Minibinder variants against an archaeal HTH-type transcriptional regulator

The target was an HTH-type transcriptional regulator from Archaea: MEGEASNRDIRRHIINACIQWARIKGYSDSAGYLRGLAISAKDPVTLDELVQDTGYSKSTVSLNMNQLKNLGLVKRVVIPGDKRHLYAPITDPETIKTNMLDAITKEVQLFCEALNKTESDILAGRDDAKYLLERIASLRQSYEMGKKAIDFLRKQSLDEIKESLE

The starting minibinder was: SAVEILLELAMAPDGLEEKLEEVREEYGHTPAGREQLRIAVQAFERMAEEFDGDDADHNREIIREVRKILA

Backbone model:
């Protein structure tokens, strides 16, 4: 039950696919379950509705929904006069691609900044860690290739990527 | 997805064989997964062709290894 939707639930195949997606990515089963519920819902969902449907604590639901939002897989919805946090799924594949590329761009930027700071400290003679300079150069090369891959993917629609395989 | 596979391959040039084994085990058990893997490898090849220069020889070597592993 906990890792799987009930057999009679019309939403079960979507929910189970999302749970398996979460396991593959190293997220919790609850993140997968909540994503599946959001995708399967007719209208945007509140945190309280998700608590009621899953039996998870409100803090668990809130934490996982914020994680899904940061991954670009759900978004907050504002209804005039309603201050509750409503969530809707992001299901458009091109939007999911763009959001994923944005997230990876931020990761690359963060790590490159750390490499630059570390290199600067080593060159200033603060530590006998010159063995890291070759590691930093190798990692920088990997991130430069990653930047090129990101740029390539931003220029291509998913359909264009498939067509380029002729 | 093929986009995620492409990025994993591009950012792991020194560990390509190991990364490819991980990706094949993750995606290779279903027809849909194998299709995504094939799309990603071919997109990687096209990407490598667009980035001629100092990286081009490295990219061509990566592509040859990918083709051997997927054959």
């Amino acid at each position: 039950m906990e890792g799987e939707a009930s057999n009679r639930d019309i939403r079960r195949h979507i929910i189970n696919a999302c749970i398996q997606w979460a396991r593959i990515k190293g997220y919790s089963d609850s993140a997968g379950y909540l994503r599946g519920l959001a995708i399967s819902a007719k209208d945007p969902v509140t945190l309280d509705e998700l608590v009621q449907d899953t039996g998870y604590s409100k803090s668990t639901v809130s934490l996982n929904m914020n994680q899904l939002k940061n991954l670009g897989l759900v978004k907050r919805v504002v209804i005039p006069g309603d201050k509750r946090h409503l969530y809707a799924p992001i299901t458009d594949p091109e939007t999911i691609k763009t959001n994923m590329l944005d997230a990876i761009t931020k990761e690359v930027q963060l790590f490159c900044e750390a490499l630059n700071k570390t290199e600067s400290d080593i060159l200033a003679g603060r530590d006998d860690a010159k063995y890291l300079l070759e590691r930093i150069a190798s990692l920088r090369q990997s991130y430069e290739m990653g930047k090129k891959a990101i740029d390539f993917l931003r220029k291509q629609s998913l359909d264009e990527i498939k067509e380029s395989l002729e | 997805s093929a986009v995620e596979i492409l990025l994993e391959l591009a950012m792991a040039p020194d560990g390509l064989e190991e990364k490819l084994e991980e990706v094949r085990e993750e995606y290779g058990h279903t027809p849909a997964g194998r299709e995504q893997l094939r799309i990603a490898v071919q997109a990687f090849e096209r990407m490598a062709e667009e980035f001629d220069g100092d990286d081009a020889d490295h990219n061509r070597e990566i592509i040859r290894e990918v083709r051997k592993i997927l054959a």

All structures and outcomes here were computed by a prediction model, and no binding was measured.

In the first design, Q42→R made the binder stickier toward the target, as modelled. Q42, on binder helix 3, had rested against target L165. Arginine kept that contact, reached target I161 and hydrogen-bonded to target S164, probably helped by a long stalk ending in a polar tip. Binder R46 also met I161, and binder E35 formed a salt bridge with target K162. This design became the running best.

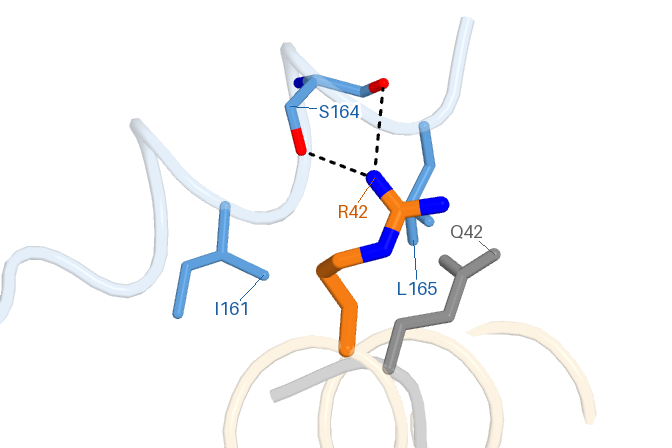
Q42→R near target I161, S164 and L165, with the old side chain gray, the new one orange and target residues blue. Only one of the repeated predictions is pictured each time, with dashes for its possible hydrogen bonds; the text follows the consensus of the predictions, so the two can differ.

Where R46→T was made, predicted affinity was preserved. R46, on binder helix 3, had lain against target F152 and I161, whereas threonine reached only F152. Binder R42 lost its hydrogen bond to target S164, and binder L6 left target A149, at no evident cost. The running best kept R46.

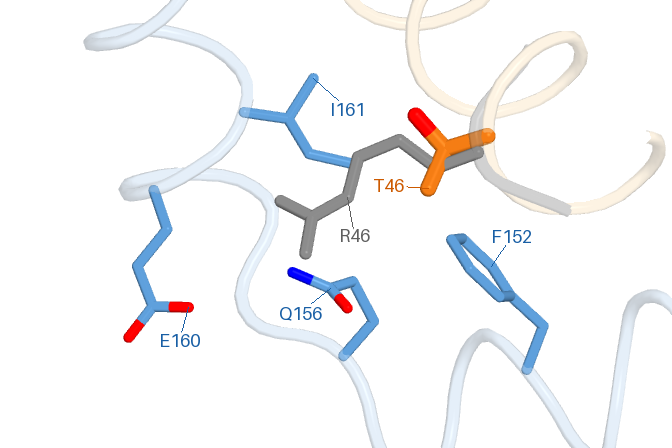
R46→T beside target F152, Q156, E160 and I161.

With R46→N applied, modelled binding was reduced. Asparagine held on to target F152 and gave up I161. Threonine had done the same without penalty, so that lost contact alone did not explain the drop.

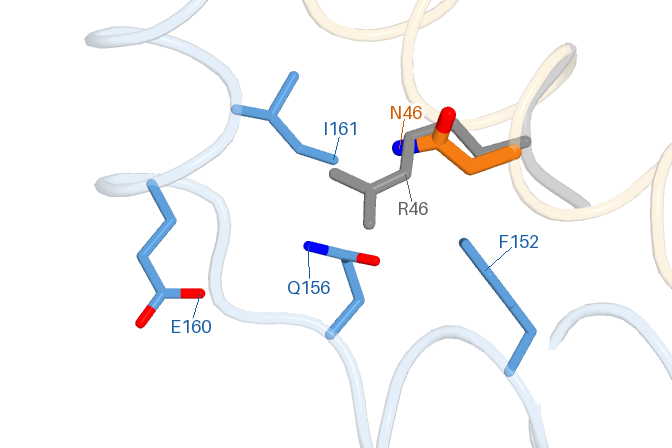
R46→N beside target F152, Q156, E160 and I161.

V3→I weakened predicted binding. V3, early in binder helix 1, had nestled among target K97, M100 and L153, but isoleucine touched only M100. Binder L6 also left target A149 and L153, and binder P13 left target S142. The extra carbon may have nudged the helix out of a snug fit.

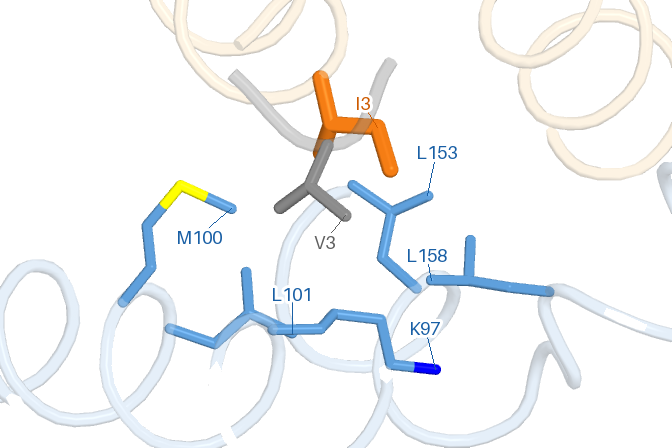
V3→I among target K97, M100, L101, L153 and L158.

As a result of R46→A, computed affinity decreased. Alanine still touched target F152, but neither it nor binder R42 reached target I161. New contacts from binder D55 and H58 to target M145 apparently did not compensate.

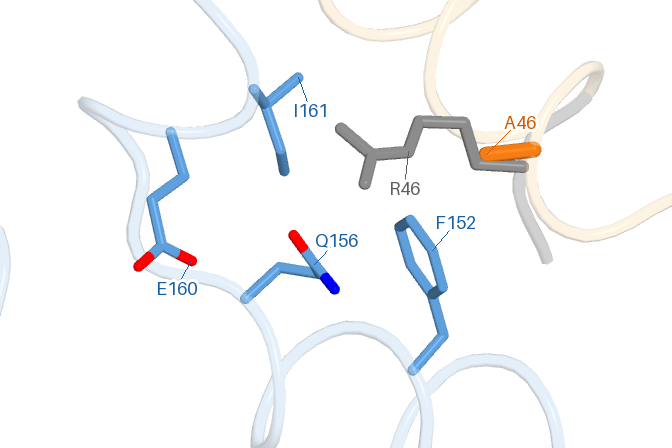
R46→A beside target F152, Q156, E160 and I161.

With E26→Q in place, the binder roughly matched the running best in predicted binding. E26, on binder helix 2, had only grazed target I24, and the neutral glutamine settled against it. Changes elsewhere may have cancelled out: among them, binder R46 gained a hydrogen bond to target Q156, while binder E35 lost its salt bridge to target K162. The swap was not kept.

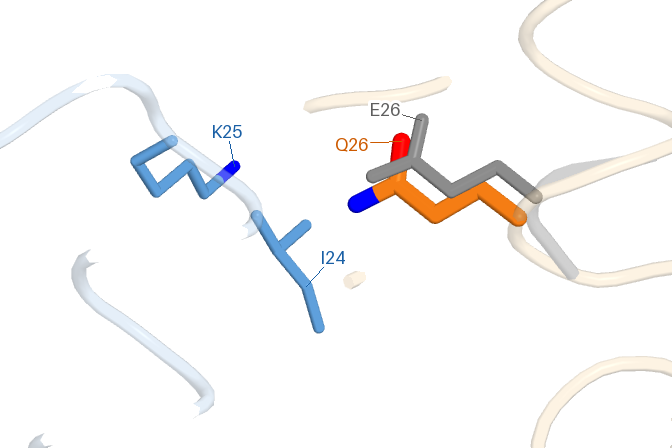
E26→Q next to target I24 and K25.

In the next design, A10→K left the binder less sticky in the prediction. A10, on binder helix 1, had sat at the edge of contact with target S142, M145 and A149. Lysine pressed against the latter two, but binder V3 left target L153, binder L6 left A149, and binder M11 lost its backbone hydrogen bond to S142. The long side chain probably displaced its neighbours.

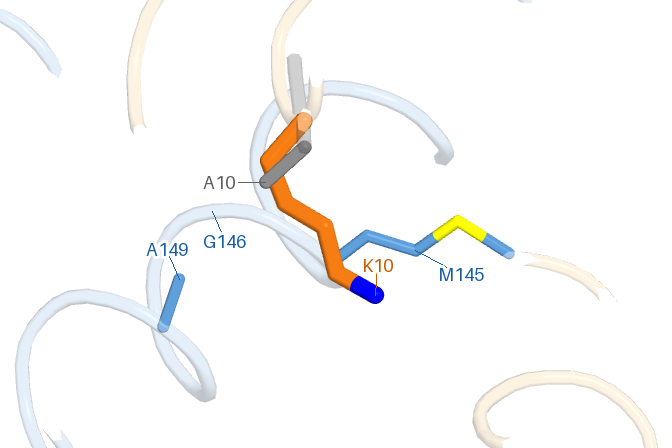
A10→K facing target M145, G146 and A149.

Where I39→F was made, predicted affinity slipped. I39, on binder helix 3, had leaned on target L158 and K162, and phenylalanine added I161. However, binder R42 and R46 both lost I161, and the salt bridge from binder E35 to K162 broke. The rigid ring may have taken space that its neighbours had used better.

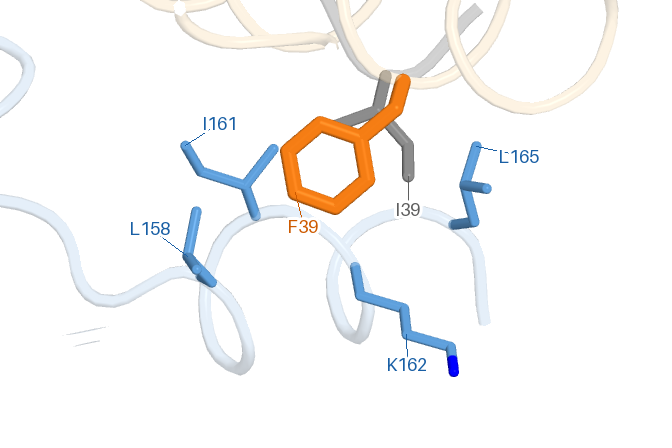
I39→F among target L158, I161, K162 and L165.

With M11→L applied, binding was expected to fall. Like the methionine at this helix 1 position, leucine touched target Y143 and G146, but the backbone hydrogen bond to target S142 disappeared. A branched side chain may have seated the binder's backbone less well than flexible methionine did.

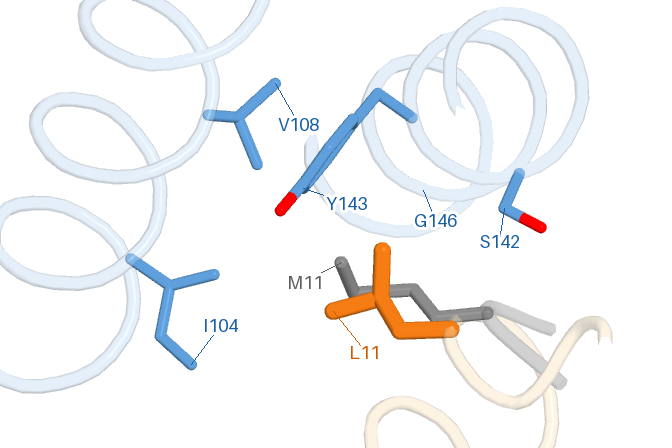
M11→L near target I104, V108, S142, Y143 and G146.

R46→Y weakened modelled binding. Tyrosine retained arginine's contacts with target F152 and I161, and the binder gained others, including one from its A43 to F152. The contacts did not account for this result.

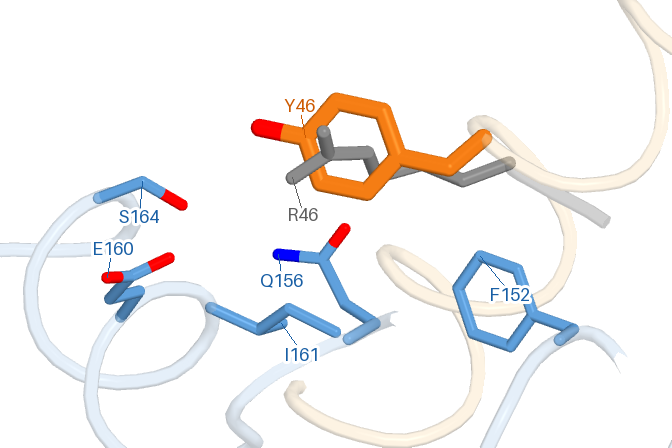
R46→Y beside target F152, Q156, E160, I161 and S164.

As a result of R46→H, predicted affinity decreased. Histidine stayed on target F152 but lost I161, and gains such as binder R38 meeting target L165 did not rescue it. As with tyrosine, offering a ring to F152 was no substitute for arginine.

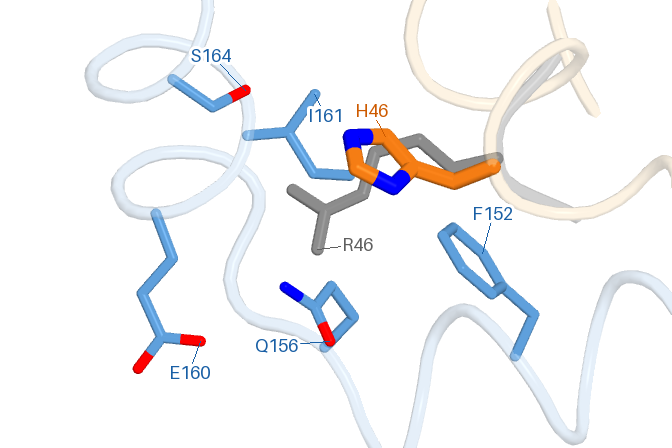
R46→H beside target F152, Q156, E160, I161 and S164.

With I39→L in place, the binder was predicted to bind about as well as the running best. Leucine kept target K162 and traded L158 for I161 and L165. Binder E35 lost its salt bridge to K162, while binder E26 gained one to target K25. An aliphatic side chain of the same size seemed to serve equally well, and I39 stayed.

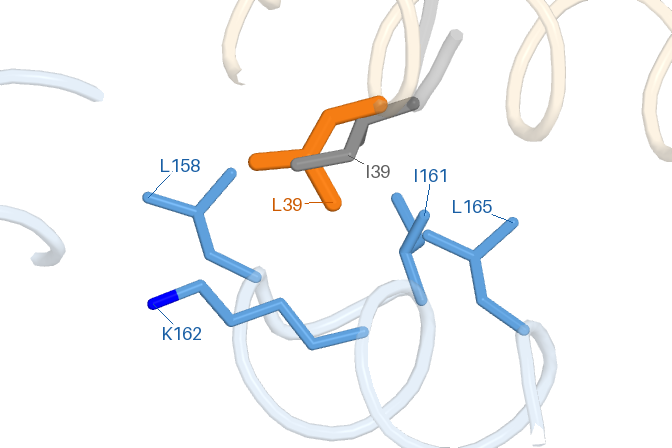
I39→L among target L158, I161, K162 and L165.

In the next design, I39→E made the binder far less sticky, as computed. Isoleucine had covered target L158 and K162, but the glutamate variant could not be placed reliably on the target, so its contacts were unknown. A likely cause was the cost of burying a charge in a largely hydrophobic patch, even with a lysine nearby.

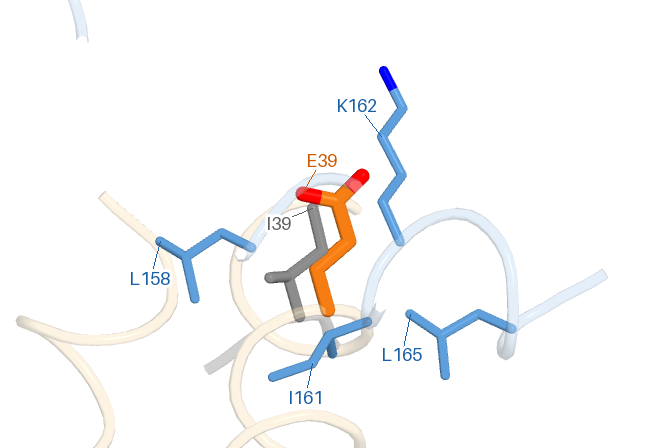
I39→E laid onto the earlier design's pose, with target L158, I161, K162 and L165.

Where E4→G was made, predicted affinity fell steeply. E4, on binder helix 1, had formed a salt bridge with target K25 and lain against target M100. No trustworthy arrangement of the complex emerged with glycine, which has no side chain for either role and may also have loosened the helix.

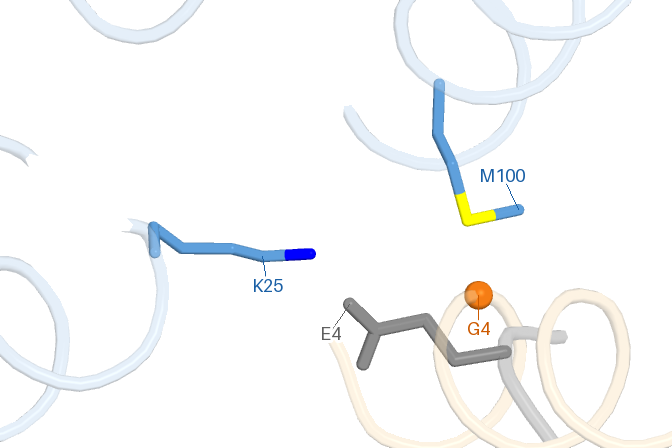
E4→G next to target K25 and M100.

With M47→F applied, modelled binding was greatly reduced. M47, on binder helix 3, had fitted against target A149 and F152, and the variant's position on the target was too uncertain to read. Both side chains are hydrophobic, so shape was the likelier problem: a stiff ring may not fit where methionine can bend.

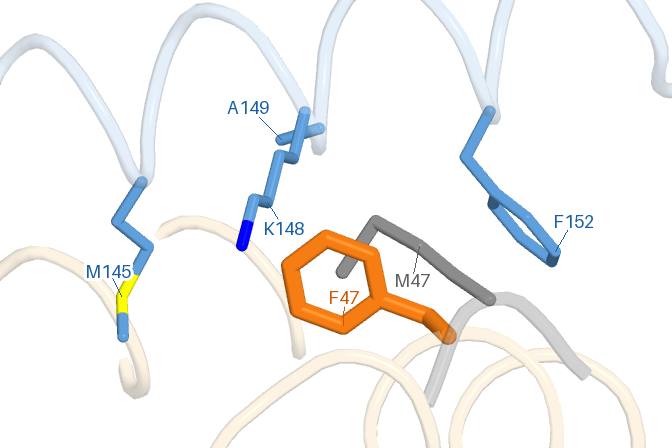
M47→F facing target M145, K148, A149 and F152.

L7→I had essentially no effect on predicted binding. L7, on binder helix 1, had touched target A149 and L153, and isoleucine added I104 and I150. In the following loop, binder P13 left target S142 and binder D14 lost its hydrogen bond to target S138, perhaps offsetting the gain. L7 was retained.

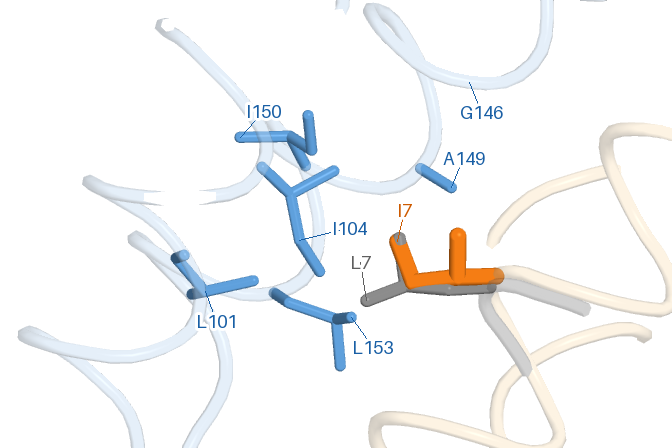
L7→I among target L101, I104, A149, I150 and L153.

As a result of A43→I, computed affinity increased. A43, on binder helix 3, had scarcely reached target F152, L158 and I161. Isoleucine made firm contact with F152, L153 and I161, probably filling a hydrophobic hollow. Among other shifts, binder E26 formed a salt bridge with target K25 and binder L6 left target A149. The running best now carried Q42→R + A43→I.

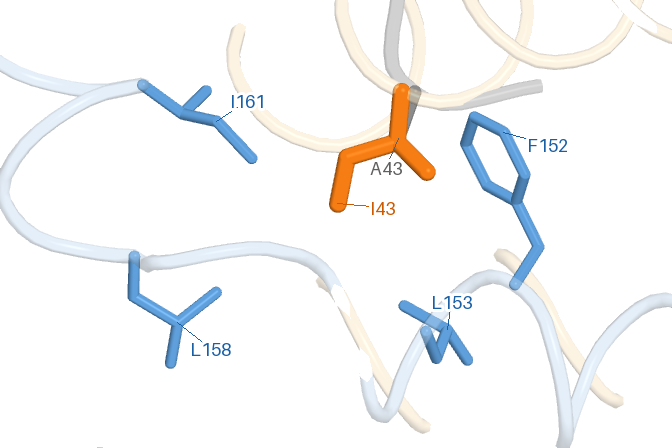
A43→I among target F152, L153, L158 and I161.

With L6→T in place, the binder outperformed the running best in predicted binding. At this helix 1 position, leucine and threonine both touched target L153, and no other contact changed. The smaller residue may have eased crowding now that binder I43 also met L153, but the contacts gave no explanation. The swap was carried forward.

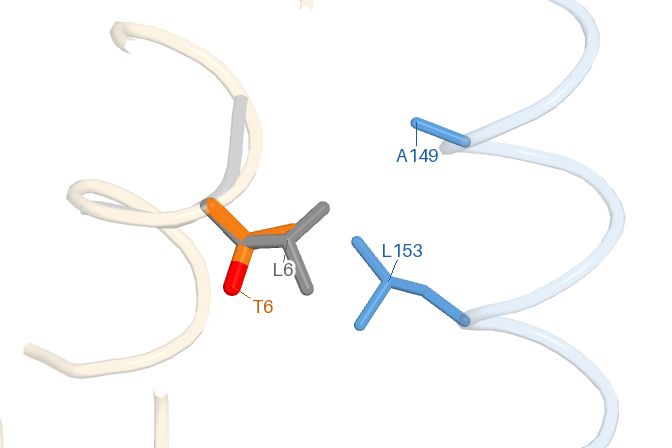
L6→T next to target A149 and L153.

In the next design, S1→Q rendered the binder less sticky in the model. S1, at the binder's N-terminus, had brushed target M100, and glutamine found no lasting partner. Binder V3 regained target L153, so the contacts left the decline unexplained. S1 was retained.

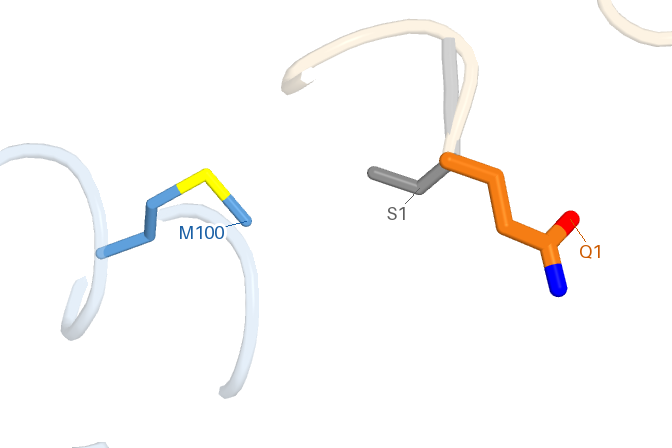
S1→Q next to target M100.

The best design overall carried L6→T + Q42→R + A43→I and was predicted to bind far better than the start, with a confidently modelled interface: SAVEITLELAMAPDGLEEKLEEVREEYGHTPAGREQLRIAVRIFERMAEEFDGDDADHNREIIREVRKILA

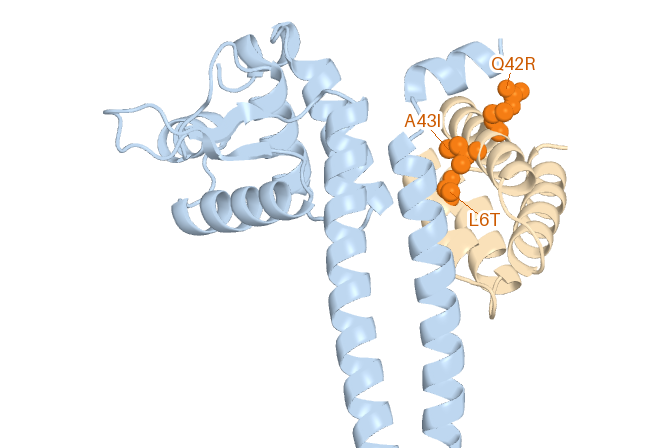
The whole final complex, with the target pale blue, the binder pale orange and the side chains that differ from the start as orange spheres.

The predictions favored a binder that covered the target's hydrophobic surface around A149, F152, L153 and I161 with closely fitted side chains from helices 1 and 3. On binder helix 3, that meant isoleucine or leucine at 39, isoleucine rather than alanine at 43, and flexible methionine at 47. Arginine suited 42, where it combined nonpolar contact with hydrogen bonding to target S164. It also suited 46, where in the best design it touched target F152, hydrogen-bonded to Q156 and paired with E160. Of the replacements tried there, only threonine kept pace.

On binder helix 1, the predictions favored valine at 3, glutamate at 4 to pair with target K25, threonine at 6, leucine or isoleucine at 7, small alanine at 10 and methionine at 11. They argued most strongly against a negative charge at 39, glycine at 4 and phenylalanine at 47, and also against the larger side chains tried at 1, 3, 10 and 39. Added bulk appeared to help where the target left room for it, as at 42 and 43, and extra contacts alone did not assure better predicted binding.